# Mutating a minibinder against a Rhizobium IS110 family transposase

The target, an IS110 family transposase from Rhizobium or possibly one domain of it: MQGKVSFEEDAMPVVYAGVDVSKEWLDVHLHPLGESRRFSNDKTGIRQLKRLLARHRPKSIVMEATGKFHRPAHRSLWLDGFAVAVIDPLRARMFARACGYLAKTDRLDARFLALLAESLRPPAD

The starting minibinder, 71 residues long: QSSLFRLVLENAKGKSKEEIERIADDVLRELREEYRKAEEAGKASGGYRRQFLWFARQIQEMRDYVLRNRQ

Folding the sequences together gives this model.
């Protein structure tokens, strides 16, 4: 008979995050929690993003390279020691196509990026 | 296995073995061409190459997983 184990910790899943970056927004999805949040893509929004990620402690975070728009968030997360991988958007869309995921647009969302973070278990950039 | 692999298996229902293989082969061909173009442009750093190899391996593993489990 195994010993008594805390239900809180036994029930806690490993969390993965996807961050969809645009000029104006940081869209975040936490898998498998199912939580989605939107923050501004500026100093204030990046701080809020980091607070959310620090609370949930995702094992891996995936973000698409969106020209220059992802760089402030990526650098800030990297400096704080988050395990973030930056994925080429064309490659991510090719992979999503192989998965049968893309149905409505060619744009990937934060939810798919979080699923990718789970599957890749990546080295960070 | 992972949530993504379960999603892929669900999306593959009703597809033949040949169709599943063709989709993976088409994506792998496009991925290799993208890498070749990046290499020609001088952008194929070690990190860029590692990510390419990662995606190629994942597509192959996903294909194999689906073929094993689709029945």
């Amino acid at each position: 008979m195994q010993g008594k184990v805390s239900f809180e910790e036994d029930a806690m899943p490993v969390v993965y995050a996807g961050v969809d970056v645009s000029k104006e927004w940081l869209d975040v999805h936490l898998h498998p929690l199912g939580e989605s949040r939107r923050f501004s893509n500026d100093k204030t929004g990046i701080r809020q993003l980091k607070r959310l990620l620090a609370r949930h402690r995702p094992k891996s975070i995936v973000m698409e390279a969106t020209g220059k728009f992802h760089r402030p968030a990526h650098r800030s997360l990297w400096l704080d020691g988050f395990a973030v991988a930056v994925i080429d958007p064309l490659r991510a869309r090719m992979f999503a196509r192989a998965c049968g995921y893309l149905a409505k647009t060619d744009r990937l969302d934060a939810r798919f990026l979080a699923l990718l973070a789970e599957s890749l278990r990546p080295p960070a950039d | 296995q992972s949530s993504l692999f379960r999603l892929v298996l669900e999306n593959a229902k009703g597809k033949s073995k040949e169709e599943i293989e063709r989709i993976a082969d088409d994506v792998l061909r496009e991925l290799r061409e993208e890498y070749r173009k990046a290499e020609e442009a001088g952008k194929a750093s070690g990190g860029y190459r590692r990510q390419f190899l990662w995606f190629a391996r994942q597509i192959q593993e996903m294909r194999d997983y689906v073929l094993r489990n689709r029945q």

The site centred on a target helix bearing R91, M94, F95, A98 and C99, with I87, L115 and L120 extending its hydrophobic surface. Binder helix 1 lay near C99, helix 2 crossed M94, and helix 3 covered I87, F95 and L120. Apart from target H31, all target residues named here are numbered above 80; lower numbers belong to the binder.

All structures and outcomes below were computed, and none was measured at the bench. Each mutant was built on the parent, meaning the best design up to that point.

## 1. I23V

In binder helix 2, I23 only grazed target R97 and A98. Shortening it to valine was predicted to be harmless, and the parent was retained. Valine made the same glancing contacts, so the missing methyl group had probably contributed little.

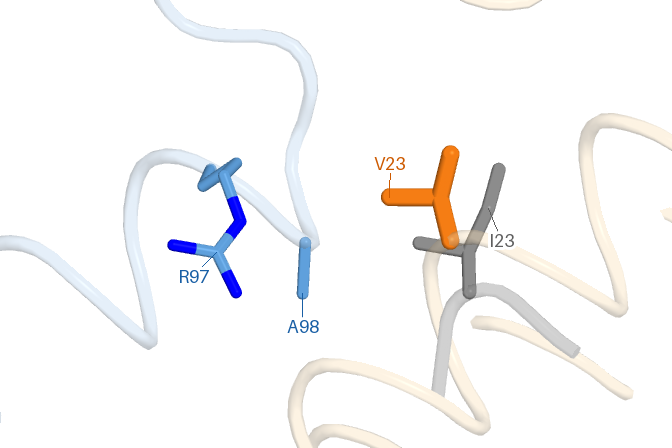
I23V beside target R97 and A98, with the old side chain gray, the new one orange and target residues blue. Each close-up shows one of several predicted models, with close polar atoms joined by dashes; the text counts only contacts that most of the models share.

## 2. Y48L

Y48, in helix 3, rested against target R91 and hydrogen-bonded to it through the binder backbone. The leucine mutant underperformed in silico. L48 scarcely reached R91, and binder E34 lost its salt bridge to that arginine. Binder Q51 gained a hydrogen bond to R91 but let go of V86 and I87. A purely aliphatic side chain was probably a poor partner for this charged spot.

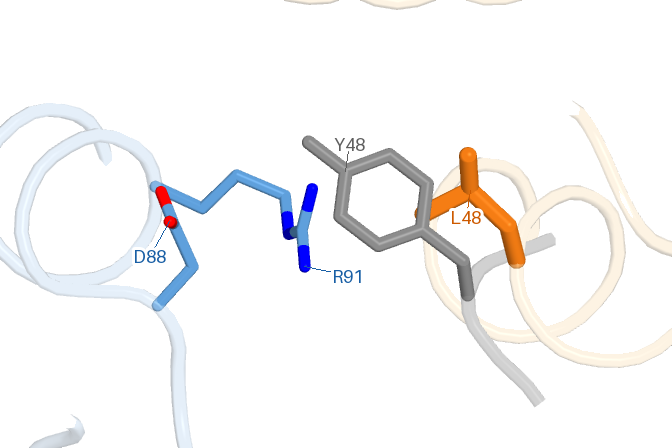
Y48L with target D88 and R91.

## 3. E30T+Y48D

This mutant replaced E30, the helix 2 salt-bridge partner of target R97, along with the tyrosine lying against R91. It outperformed the parent in silico, and both mutations were carried forward.

D48 kept the backbone hydrogen bond and added a salt bridge to R91. T30 settled against M94, while binder D26 took over the pairing with R97. Giving R91 a complementary charge is an attractive explanation, although neither mutation was tested alone.

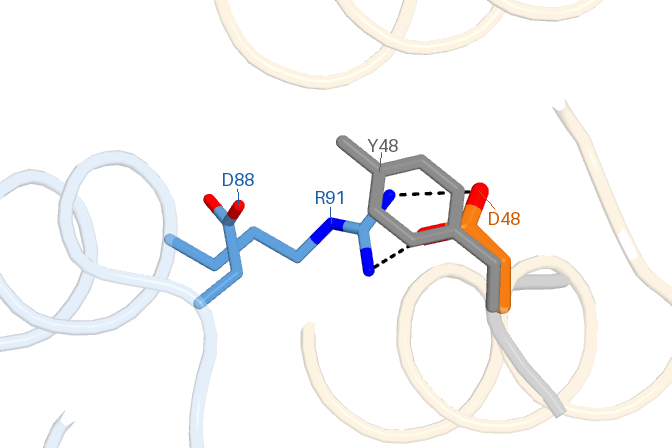
Y48D near target D88 and R91.

## 4. L4I

L4, in helix 1, sat among target F95, C99, F112 and L115. Its isomer made no appreciable difference in silico, so leucine stayed. Isoleucine traded C99 for S119 and held the other contacts, suggesting that this patch accepted either branching pattern.

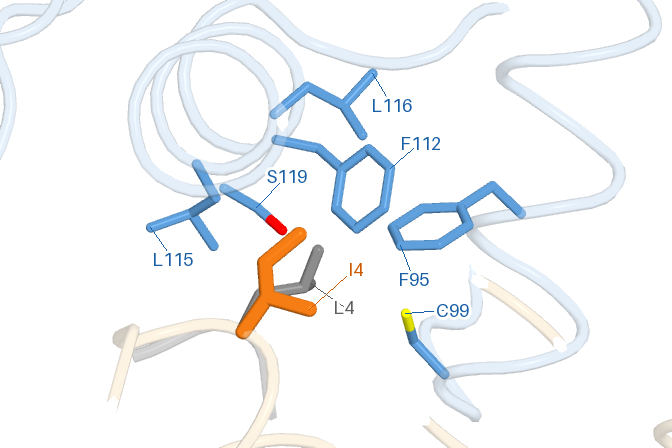
L4I among target F95, C99, F112, L115, L116 and S119.

## 5. L4A

The same leucine, in the same hydrophobic patch, was cut back to alanine. This was predicted to be harmless, and the parent was unchanged. A4 touched only F95, and binder Q58 lost its own contact with that ring. For all its neighbours, the leucine apparently bore little of the load.

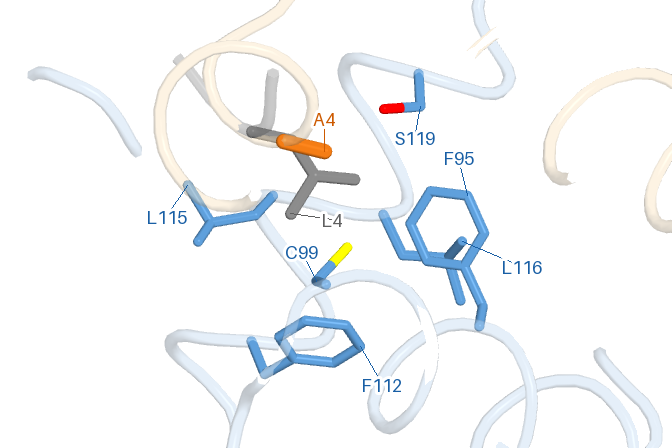
L4A facing target F95, C99, F112, L115, L116 and S119.

## 6. I20V+M62A

I20, in helix 2, had no consistent contact with the target, whereas M62, in helix 3, leaned on target C99. Shrinking both was predicted to be severely harmful. The mutant could not be placed reliably on the target, leaving no new contacts to interpret. Losing methionine's reach toward C99 may have been responsible, but I20V could also have disturbed the binder's own packing.

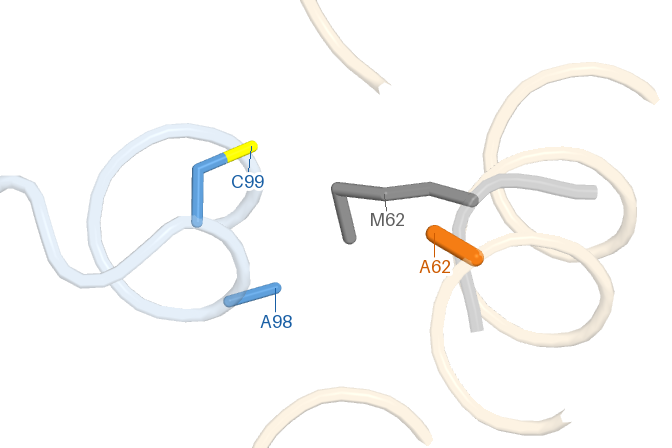
M62A next to target A98 and C99.

## 7. W54A

The bulky W54 of helix 3 lay against target S119 and L120. Alanine here outperformed tryptophan in silico, and the mutant became the parent.

A54 still touched L120. Binder S2 and L4 now met S119, and Q58 hydrogen-bonded to its backbone. The indole may have acted as a spacer, holding neighbouring binder residues away from the target.

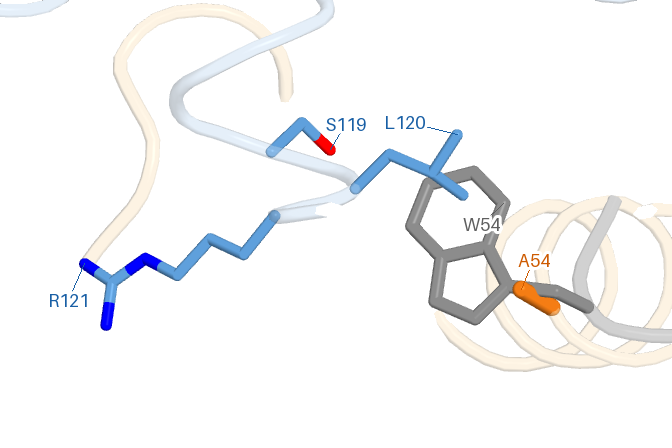
W54A alongside target S119, L120 and R121.

## 8. Q1A+S2K+M62V

At the binder's N-terminus, Q1 had no lasting target contact and S2 touched S119; in helix 3, M62 met F95 and C99. The triple mutant underperformed badly in silico, and no trustworthy arrangement of the complex emerged.

As in mutant 6, M62 had been shortened, which casts suspicion on that position. Valine has less reach and is less comfortable in a helix. Still, the N-terminal mutations could not be ruled out.

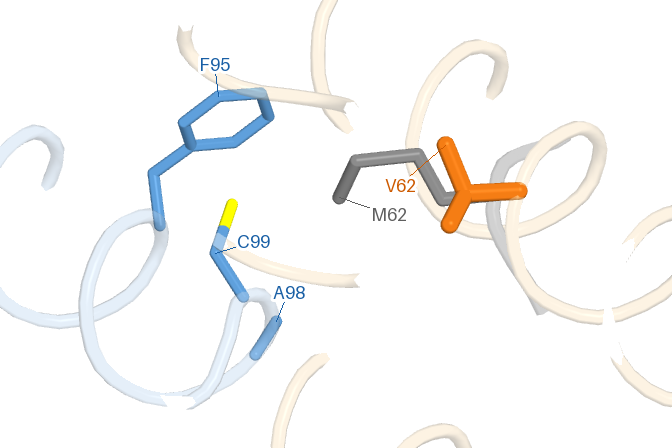
M62V, with the mutant laid onto the parent's pose, near target F95, A98 and C99.

## 9. T30V+A54W+I59D

In the parent, T30 touched target M94, A54 touched L120, and I59 of helix 3 covered F95 and A98. Together, these mutations were predicted to be very harmful.

V30 reached L90 as well as M94, and W54 spread from L120 to P123. D59, however, hardly met F95 or A98, and binder Q58 lost its hydrogen bonding to S119. A carboxylate is costly to desolvate against a nonpolar surface, and the tryptophan reversed an earlier gain, so both probably contributed.

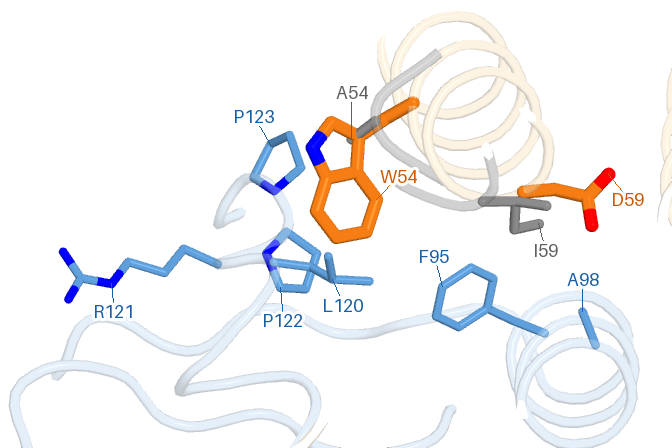
A54W and I59D with target F95, A98 and L120 through P123.

## 10. L4I+A12Y+F52H

L4 contacted target F95, C99, L115 and S119. A12, further along helix 1, had no stable target partner, and F52 in helix 3 just brushed R91. The combination was predicted to be helpful, and all three mutations passed into the new parent.

Y12 lay against A98 and C99 and hydrogen-bonded to the A98 backbone. I4 gave up S119, H52 remained marginal, and binder E34 lost its salt bridge to R91. The tyrosine's added contacts seem the likeliest source of the gain, especially as L4I alone had been neutral, but A12Y was never isolated.

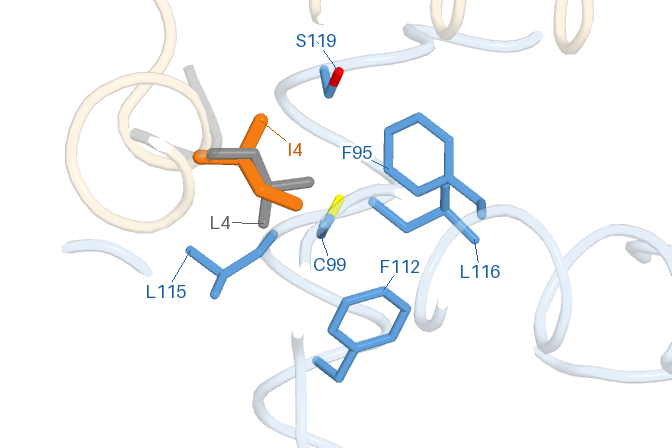
L4I set against target F95, C99, F112, L115, L116 and S119.

## 11. L31Y

Binder L31, in helix 2, nestled against target R91 and M94. With tyrosine in its place, the design underperformed in silico. Y31 kept those contacts and added hydrogen bonds to the backbone of R91 and F95. Elsewhere, however, packing was lost between V27 and R97, Q51 and R91, and I59 and A98. The larger ring may have displaced its neighbours at a cost the hydrogen bonds could not repay.

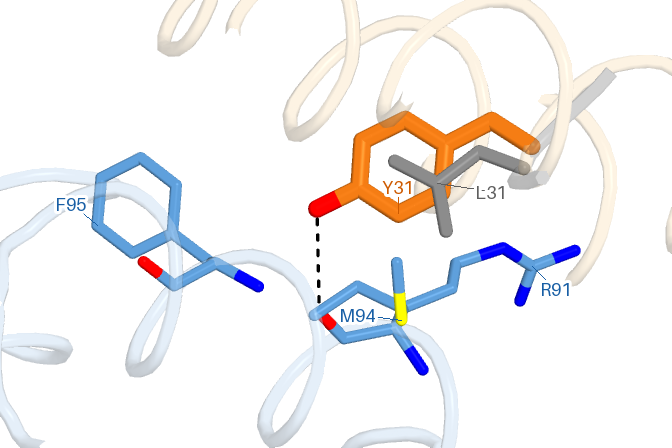
L31Y beside target R91, M94 and F95.

## 12. Y35F+D48K+R50K

Y35 in helix 2 and R50 in helix 3 only skimmed target R91 and P123, respectively, while D48 formed a salt bridge with R91. This set was predicted to be strongly harmful.

F35 and K50 had no persistent target contacts, and K48 barely reached R91. Binder S3 also lost its hydrogen bond to E118, L31 its packing against R91, and Q51 its bond to the V86 backbone. Charge reversal beside the arginine is the most plausible cause, though the other mutations may have added to it.

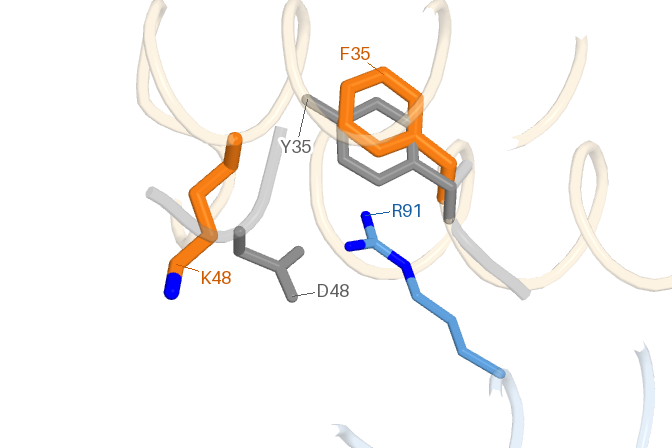
D48K and Y35F around target R91.

## 13. V27I+D48E

Each mutation added a single carbon: to V27 of helix 2, which touched target M94, R97 and A98, and to D48, the partner of R91. The mutant underperformed by a wide margin in silico.

I27 kept valine's contacts, but E48 did not form the salt bridge, and S3, L31 and Q51 suffered the same losses as in mutant 12. That shared pattern suggests position 48 needed aspartate's geometry as well as its charge, although crowding by I27 remains possible.

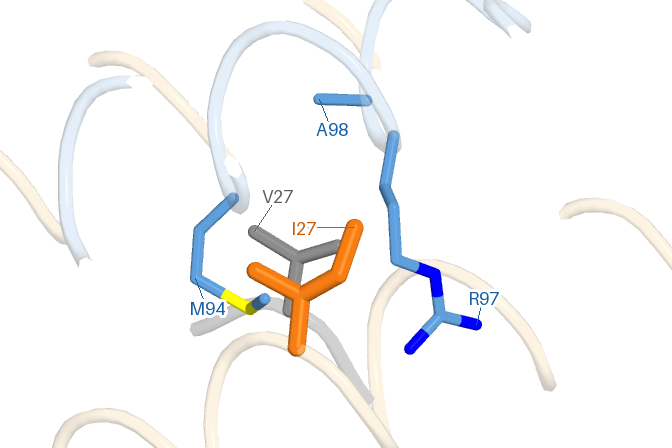
V27I against target M94, R97 and A98.

## 14. Q58L

Q58, in helix 3, lay on target F95 and hydrogen-bonded to S119. Leucine was predicted to be harmless but offered no advantage, and it was not kept. It packed against F95, S119 and L120, while binder L7, V27 and I59 slipped off Y101, R97 and A98, respectively. The extra nonpolar contact may have roughly balanced those losses and the missing hydrogen bond.

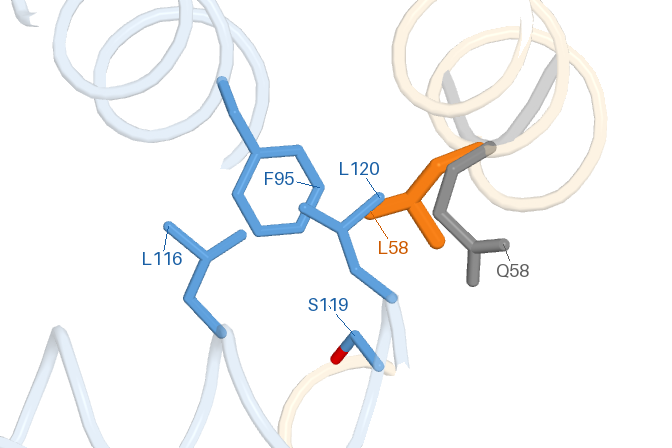
Q58L with target F95, L116, S119 and L120.

## 15. L7S+A54F+F55T

L7 in helix 1 rested on target Y101, and A54 on L120. F55, in helix 3, was surrounded by I87, R91, F95, L116 and L120. In silico, the mutant fell far short of the parent.

S7 hydrogen-bonded to Y101 and F54 still touched L120, but T55 retained only R91. The D48 salt bridge disappeared, as did Q51's hold on V86 and I87. Threonine probably could not fill the space the phenyl ring left, though renewed bulk at 54 and the loss of L7 may also have mattered.

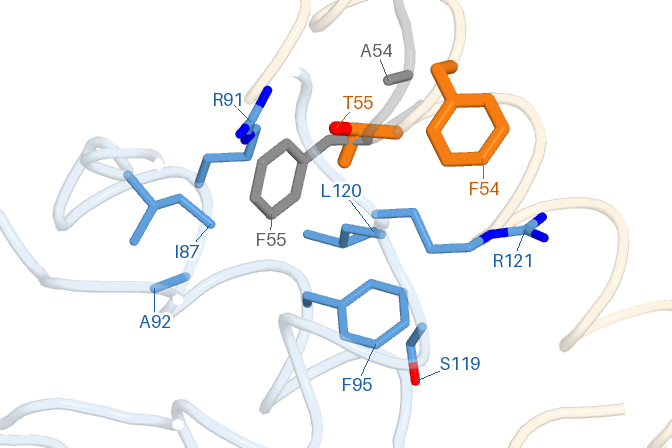
F55T and A54F amid target I87, R91, A92, F95, S119, L120 and R121.

## 16. Q51N+H52Y+Q58Y

All three mutations fell in helix 3. Q51 hydrogen-bonded to target R91 and the backbone of V86 and D88, while packing against I87 and R91. H52 grazed R91, and Q58 contacted F95 and S119. The combination was predicted to be harmful.

N51 made only slight contact with R91, as did Y52. Y58 preserved glutamine's interactions and added L120, but D48 lost its salt bridge and F55 parted from I87. The simplest reading, unproven in a triple mutant, is that asparagine was too short to reach the target backbone.

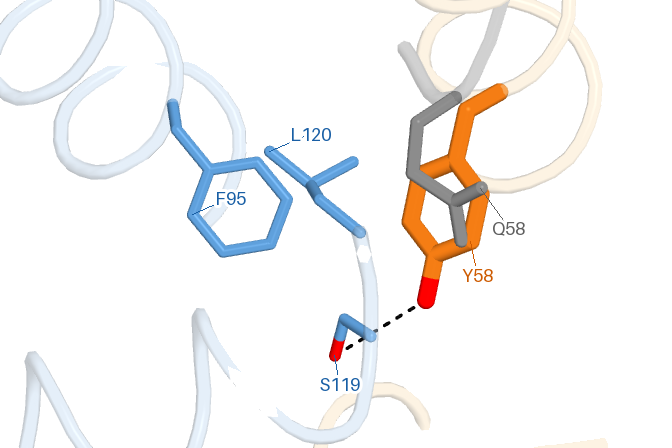
Q58Y near target F95, S119 and L120.

## The final design

The best design was mutant 10, which carried L4I+A12Y+E30T+Y48D+F52H+W54A. It far outperformed the starting binder in silico, and its interface was predicted with confidence.

Its sequence: QSSIFRLVLENYKGKSKEEIERIADDVLRTLREEYRKAEEAGKASGGDRRQHLAFARQIQEMRDYVLRNRQ

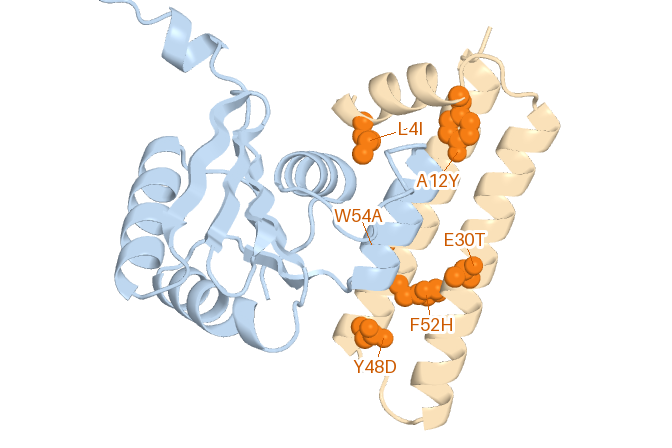
The whole final complex, with the target pale blue, the binder pale orange and side chains that differ from the start as orange spheres.

## What this target wants from a binder

The predictions favored hydrophobic coverage from helix 3: a large ring at 55 among target I87, F95, L116 and L120, an aliphatic residue at 59 over F95 and A98, and a long, flexible methionine at 62 beside C99. Around target R91 they favored precisely sized polar residues, with aspartate at 48 for the salt bridge and glutamine at 51 to reach the nearby backbone. Tyrosine at 12 appeared to extend the interface usefully over A98 and C99. All these preferences were inferred from mutants with several changes.

Single mutations supported a small residue at 54 and leucine over tyrosine at binder position 31. Positions 4, 23 and 58 tolerated the nonpolar replacements tried alone.

The predictions argued against added bulk at 31 or 54, charge at 59, shorter side chains at 51, 55 or 62, and leucine, lysine or even glutamate at 48. Extra contacts at one position were no guarantee of improvement when neighbouring residues lost theirs.